# Side-chain changes in a minibinder against a Latilactobacillus DUF1659 protein

An arginine on a strand of the target, a DUF1659 domain-containing protein from Latilactobacillus, engaged the starting design through both its backbone and its charged side chain. That design was a helical minibinder of 76 residues.

Target sequence: MQTTWLTSTIAFELQNEAYEDDHLMRRLSAVKENVQADEIQAVGEALASLHDDDQFIMAELTTKSVYNAK

Starting binder sequence: MEEENDEVLQDLLRRRKHPDVSARELRRIRVALLRAYGIDPARAEEESAGAPPNARKVLRVLDEVFAQVEAKEAAQ

Co-folded model of the target and the binder:
């Protein structure tokens, strides 16, 4: 039996007083299998740098896999 | 399908019109995105061809923003 990775998505939380609830989530799809924490950090910090006063707070990683019965 | 919920892509599309970031910042996000996609930055052109459609679109739009910023900086 084997599990096959299908896709991963990261949702980055950015904090900024300009947002309605002081934060919002930015999603990045098509992320590689086994993305490392330092790679996630680098994207989150770079995204925050693209918008004035954004602060990268946290990221949620969602991974989809399929289970193959054969 | 899920690529239409990629807000990073939507943010880059807006920045094509009004890039207020430096070429240095764009290089940083590009390297970070390439690594998150599993693409070796040194071989990005070769490896990007095999990337999922959504990743290829993000990288293409980012390169367009990059070209606009470089043209603007060269004119100054």

All structures, and every verdict on whether binding rose, fell or held, came from computation rather than experiment. Each step was made on the incumbent, the best design up to that point, and compared with it.

## Binder helix 2 and the target helix

In step 1, I29L was predicted to bind better and became the incumbent. Like the isoleucine before it, binder Leu29 rested against Ala46 and Leu47 of the target helix. Since the partners were the same, the gain may have come from shape: leucine branches farther from the backbone and is also more at home in a helix.

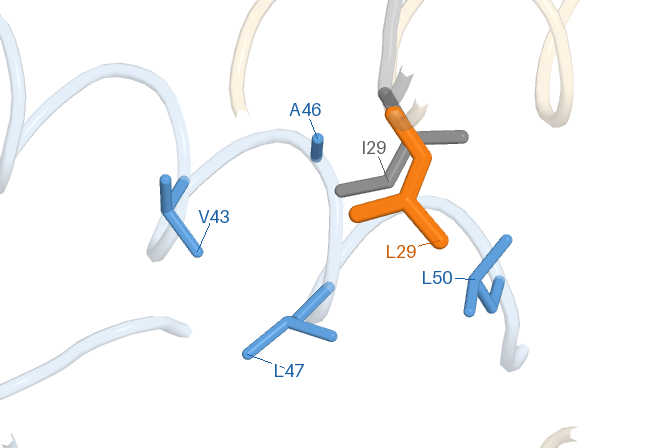
I29L beside target Val43, Ala46, Leu47 and Leu50, with the old side chain gray, the new one orange and target residues blue. These views use one predicted model apiece and draw its polar contacts as dashes; the description keeps to bonds found in a majority of the models.

Step 2, E25K, left predicted binding about the same and was not kept. Binder Glu25 had only grazed target Ser49 and Leu50. The lysine lay against Ser49, hydrogen-bonded to its backbone and formed a salt bridge with target Asp52. Binder Arg15 gained contact with target Leu50, but binder Arg35 lost target Asp38 and Glu39, so gains and losses may have cancelled.

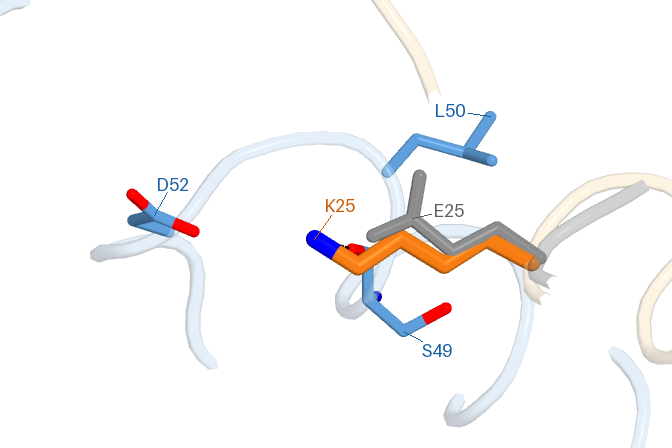
E25K with target Ser49, Leu50 and Asp52.

## The target strand and the flanks of helix 2

With E7W+R35Q+A55R in step 3, the modelled interface deteriorated. In binder helix 1, Trp7 kept the backbone pairing with target Arg27 but lost the glutamate's packing and additional hydrogen bond there. Binder Gln35 gave up a salt bridge to target Asp38 and contact with Glu39, while binder Arg55, in helix 4, gained a hydrogen bond to the backbone of target Ala30. This step alone could not apportion the loss.

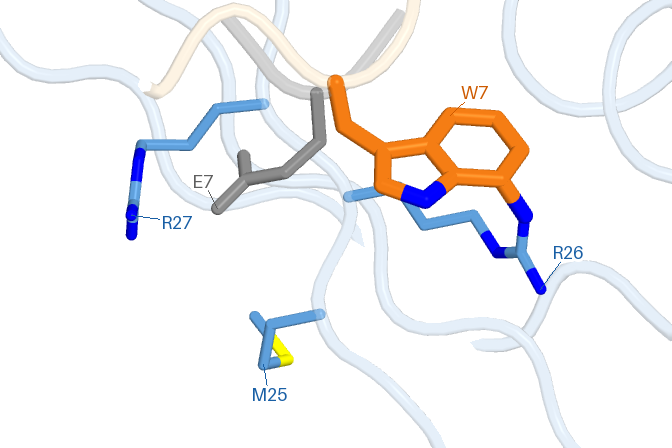
E7W with target Met25, Arg26 and Arg27.

Step 4, E25L+R28I+A36D, was far less likely to bind, by the model. The variant could not be placed reliably on the target, so only the old contacts offered clues. Binder Glu25 had been marginal, but Arg28 had formed a salt bridge with target Glu45, and binder Ala36 had shared a backbone hydrogen bond with target Lys32. Removing the charge pair, or forcing a carboxylate into that close approach, could each have been costly.

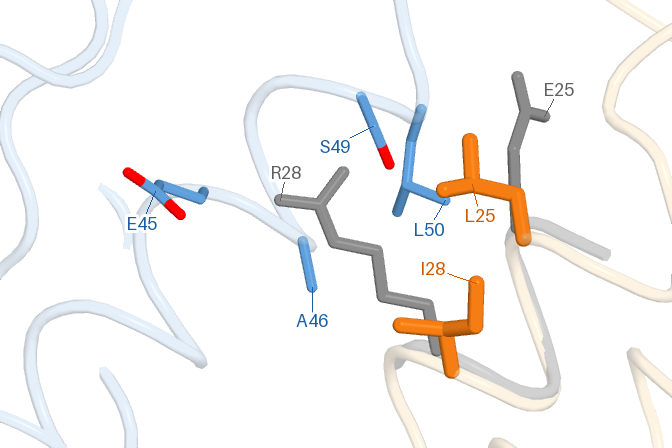
R28I and E25L laid onto the earlier design's pose, with target Glu45, Ala46, Ser49 and Leu50.

The step 5 variant, E7P+G38Q+N54H, was predicted to bind worse. Proline has no amide hydrogen and restricts the backbone, which may explain why binder positions 7 and 8 both lost their hydrogen bonds to target Arg27. Binder Asp6 also lost a hydrogen bond to target Ser29. Closer contacts from binder Gln38, in a loop, to target Lys32 and from binder His54, in helix 4, to Ser29 did not compensate, although the proline's own effect was not isolated.

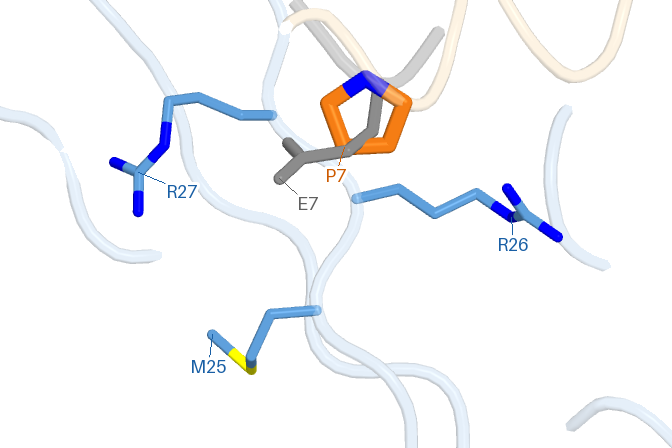
E7P next to target Met25, Arg26 and Arg27.

R35Q alone, in step 6, made no appreciable difference to predicted binding. The glutamine lost the side-chain contacts with target Asp38 and Glu39 but preserved the backbone hydrogen bond to target Lys32. The salt bridge thus appeared dispensable, suggesting that the loss in step 3 involved E7W, A55R or both.

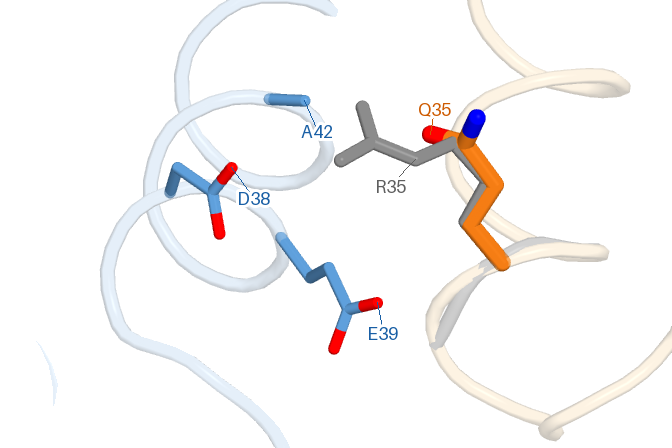
R35Q with target Asp38, Glu39 and Ala42.

## Binder helix 4

After D63N in step 7, the modelled interface was essentially unchanged, and the incumbent stood. Neither aspartate nor asparagine made a lasting contact with the target, so the charge had no evident partner there to lose.

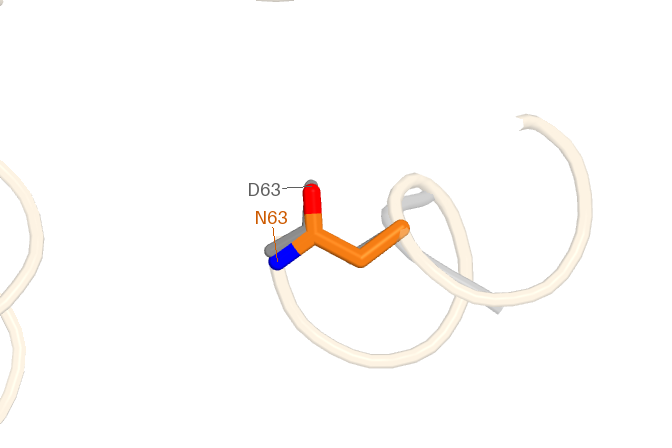
D63N, with no target residue close enough to be drawn.

## Around the ends of the target helix

Step 8, R15I, was predicted to bind far better and joined I29L in the incumbent. Arg15, in binder helix 1, had touched and hydrogen-bonded to target His51, whereas the isoleucine settled against both Leu50 and His51. Binder Asp11 now reached His51 with a hydrogen bond, and binder Val8 met target Arg26, though binder Asp6 left target Leu28. A compact hydrophobic side chain probably suited this patch better than a long, charged one and let the helix seat more closely.

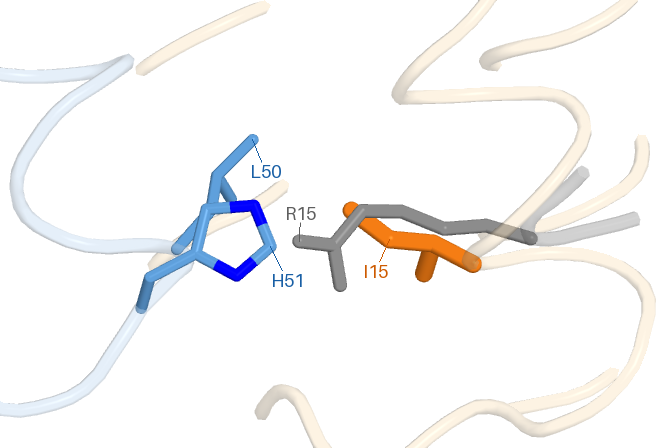
R15I with target Leu50 and His51.

In step 9, E25Q was about as likely to bind as the incumbent, by the model, and was not adopted. The glutamate's contact with target Ser49 gave way to a hydrogen bond from glutamine to that residue's backbone, apparently an even trade.

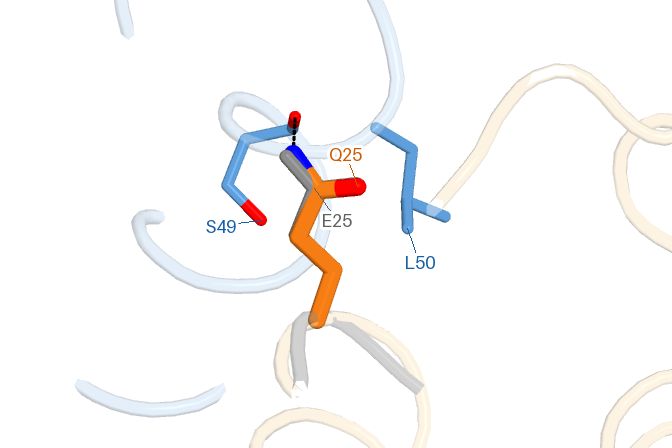
E25Q with target Ser49 and Leu50.

Predicted binding also held level with R35G in step 10. Glycine lost the arginine's contact with target Glu39 yet retained the hydrogen bond to target Lys32, which needed only the binder's backbone.

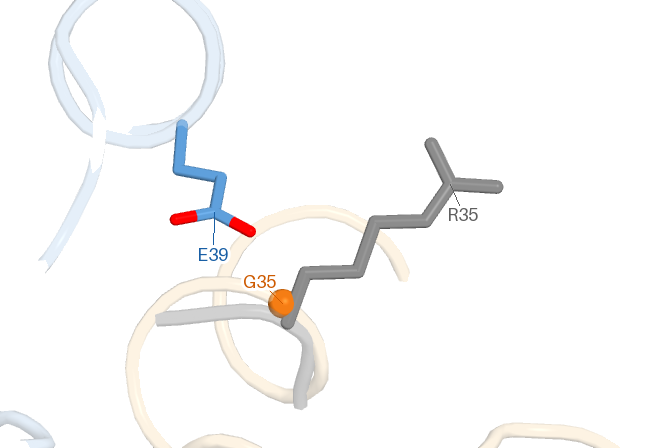
R35G near target Glu39.

Step 11, R35H, neither improved nor degraded the modelled interface. Histidine maintained both the contact with target Glu39 and the backbone bond to target Lys32. With glutamine, glycine and histidine all tolerated, this side chain seemed to matter little, and the incumbent kept its arginine.

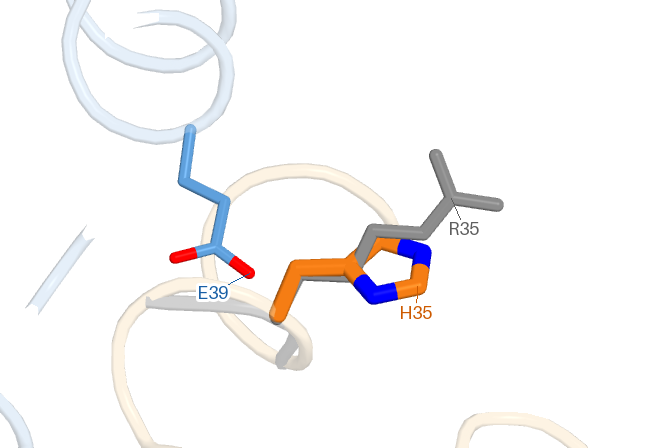
R35H near target Glu39.

## Along the target strand

R14D, in step 12, was predicted to bind about equally well and was not retained. Arg14 of binder helix 1 had placed its positive charge near target Arg26. The aspartate removed that pairing but found no stable partner. Any repulsion was probably weak, perhaps screened by solvent.

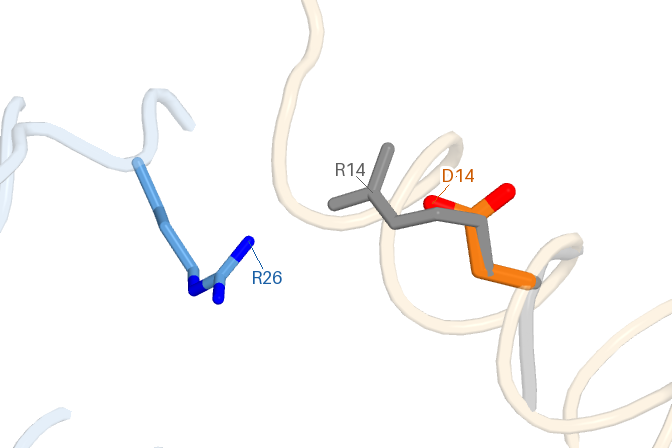
R14D with target Arg26.

The modelled interface deteriorated with Y37H in step 13. Tyr37, in binder helix 2, had covered target Leu28 and Ala30; the histidine touched Leu28 and Val31 and hydrogen-bonded to the Ala30 backbone. Elsewhere, binder Asp11 lost target His51, which bonded to binder Arg14 instead. The larger tyrosine ring may have shielded this nonpolar surface in a way that a new hydrogen bond could not replace.

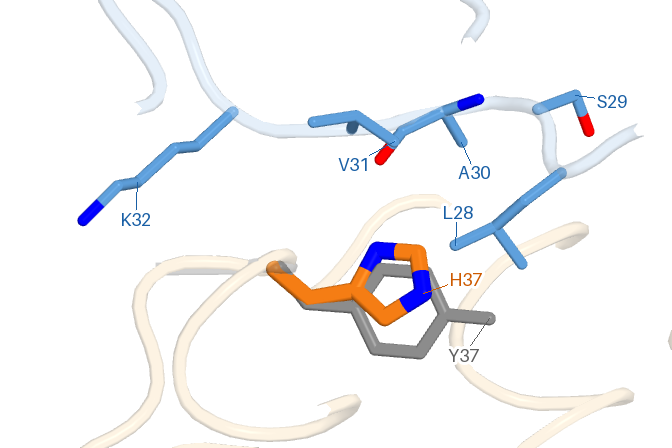
Y37H with target Leu28, Ser29, Ala30, Val31 and Lys32.

## The binder's amino terminus and the interface rim

In step 14, M1N+E25Q+N54V was more likely to bind, by the model, and all three changes entered the incumbent. Binder Gln25 both touched target Ser49 and hydrogen-bonded to its backbone. Binder position 1 still had no steady partner, and position 54 still only skimmed target Ser29 and Ala30. Binder Glu2 gained contact with Ser29, while binder Asp6 lost a hydrogen bond there and binder Val8 left target Arg26. E25Q alone had been neutral, so the other changes or the combination presumably mattered, but the contacts did not show how.

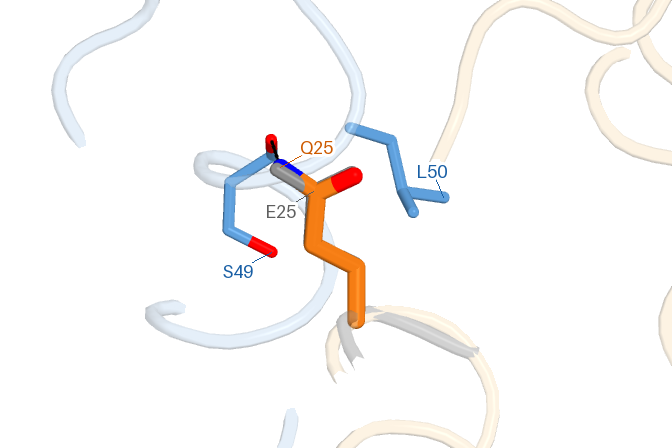
E25Q beside target Ser49 and Leu50.

Step 15, E2L, left the binding prediction much as it was and was set aside. Glu2, in the binder's terminal loop, had leaned on target Ser29, which the leucine scarcely reached. That newly gained contact therefore seemed to contribute little.

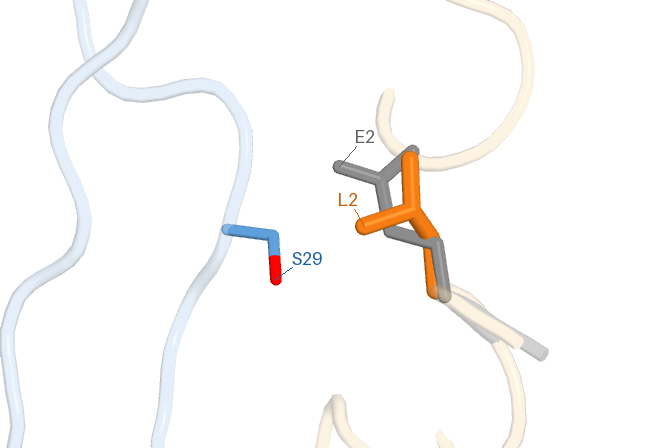
E2L with target Ser29.

## Binder helix 1 and target His51

With D11E in step 16, the modelled interface was no better or worse, and the aspartate stayed. The longer glutamate preserved the salt bridge to target Arg26 and the hydrogen bond to target His51. It no longer lay against His51, however, and binder Ile15 lost its contacts with target Leu50 and His51. The contacts did not explain why these losses carried no clear cost.

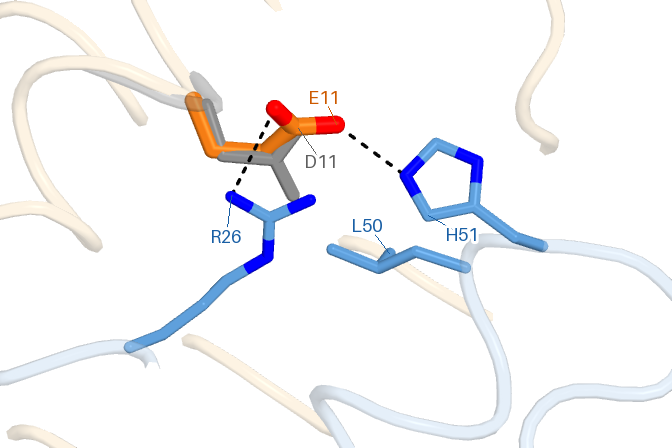
D11E with target Arg26, Leu50 and His51.

Step 17, I15S+R35D+A55V, was predicted to bind worse. Binder Ser15 hardly reached target His51 and no longer covered Leu50. Binder Asp35 kept the backbone bond to target Lys32, and binder Val55 remained marginal. Binder Asp6 gained contacts along the target strand, but binder Glu7 lost its backbone pairing with target Arg27, and binder Asp11 its hydrogen bond to His51. Given step 8, removal of the isoleucine was the likeliest cause, though I15S was not tested alone.

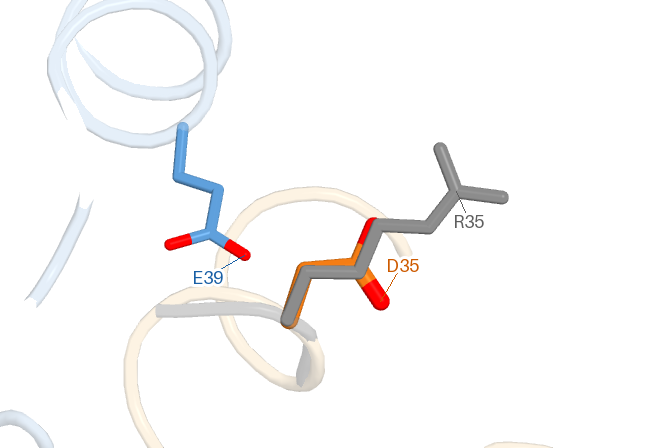
R35D near target Glu39.

## The interface as a whole

The best design was that of step 14, carrying M1N+R15I+E25Q+I29L+N54V, and it was predicted to bind far better than the start.

Final binder sequence: NEEENDEVLQDLLRIRKHPDVSARQLRRLRVALLRAYGIDPARAEEESAGAPPVARKVLRVLDEVFAQVEAKEAAQ

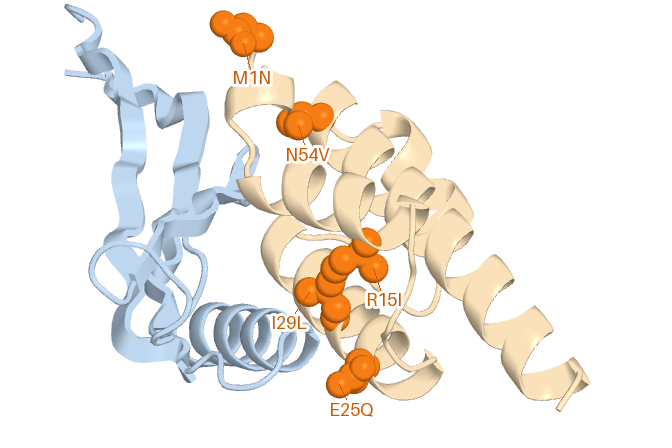
The whole final complex, with the target pale blue, the binder pale orange and side chains that differ from the start as orange spheres.

The predictions favored a binder that met the target's nonpolar surface with well-fitted hydrophobic side chains: isoleucine at binder position 15 against target Leu50 and His51, leucine at 29 against target Ala46 and Leu47, and tyrosine at 37 over target Leu28 and Ala30. Binder Val8, Val21, Ala32 and Leu33 extended this surface but were never varied. Backbone hydrogen bonds framed it, from binder positions 7 and 8 to target Arg27 and from 35 and 36 to target Lys32, and either acidic residue at binder position 11 paired with target Arg26.

Single changes at binder positions 2, 14, 25, 35 and 63 made little predicted difference, even when they added or removed a salt bridge. The model disfavored arginine at 15 and histidine at 37. On the weaker evidence of combined changes, it also favored keeping binder Glu7, Arg28 and Ala36, and avoiding proline in the backbone pairing or a small polar residue at 15.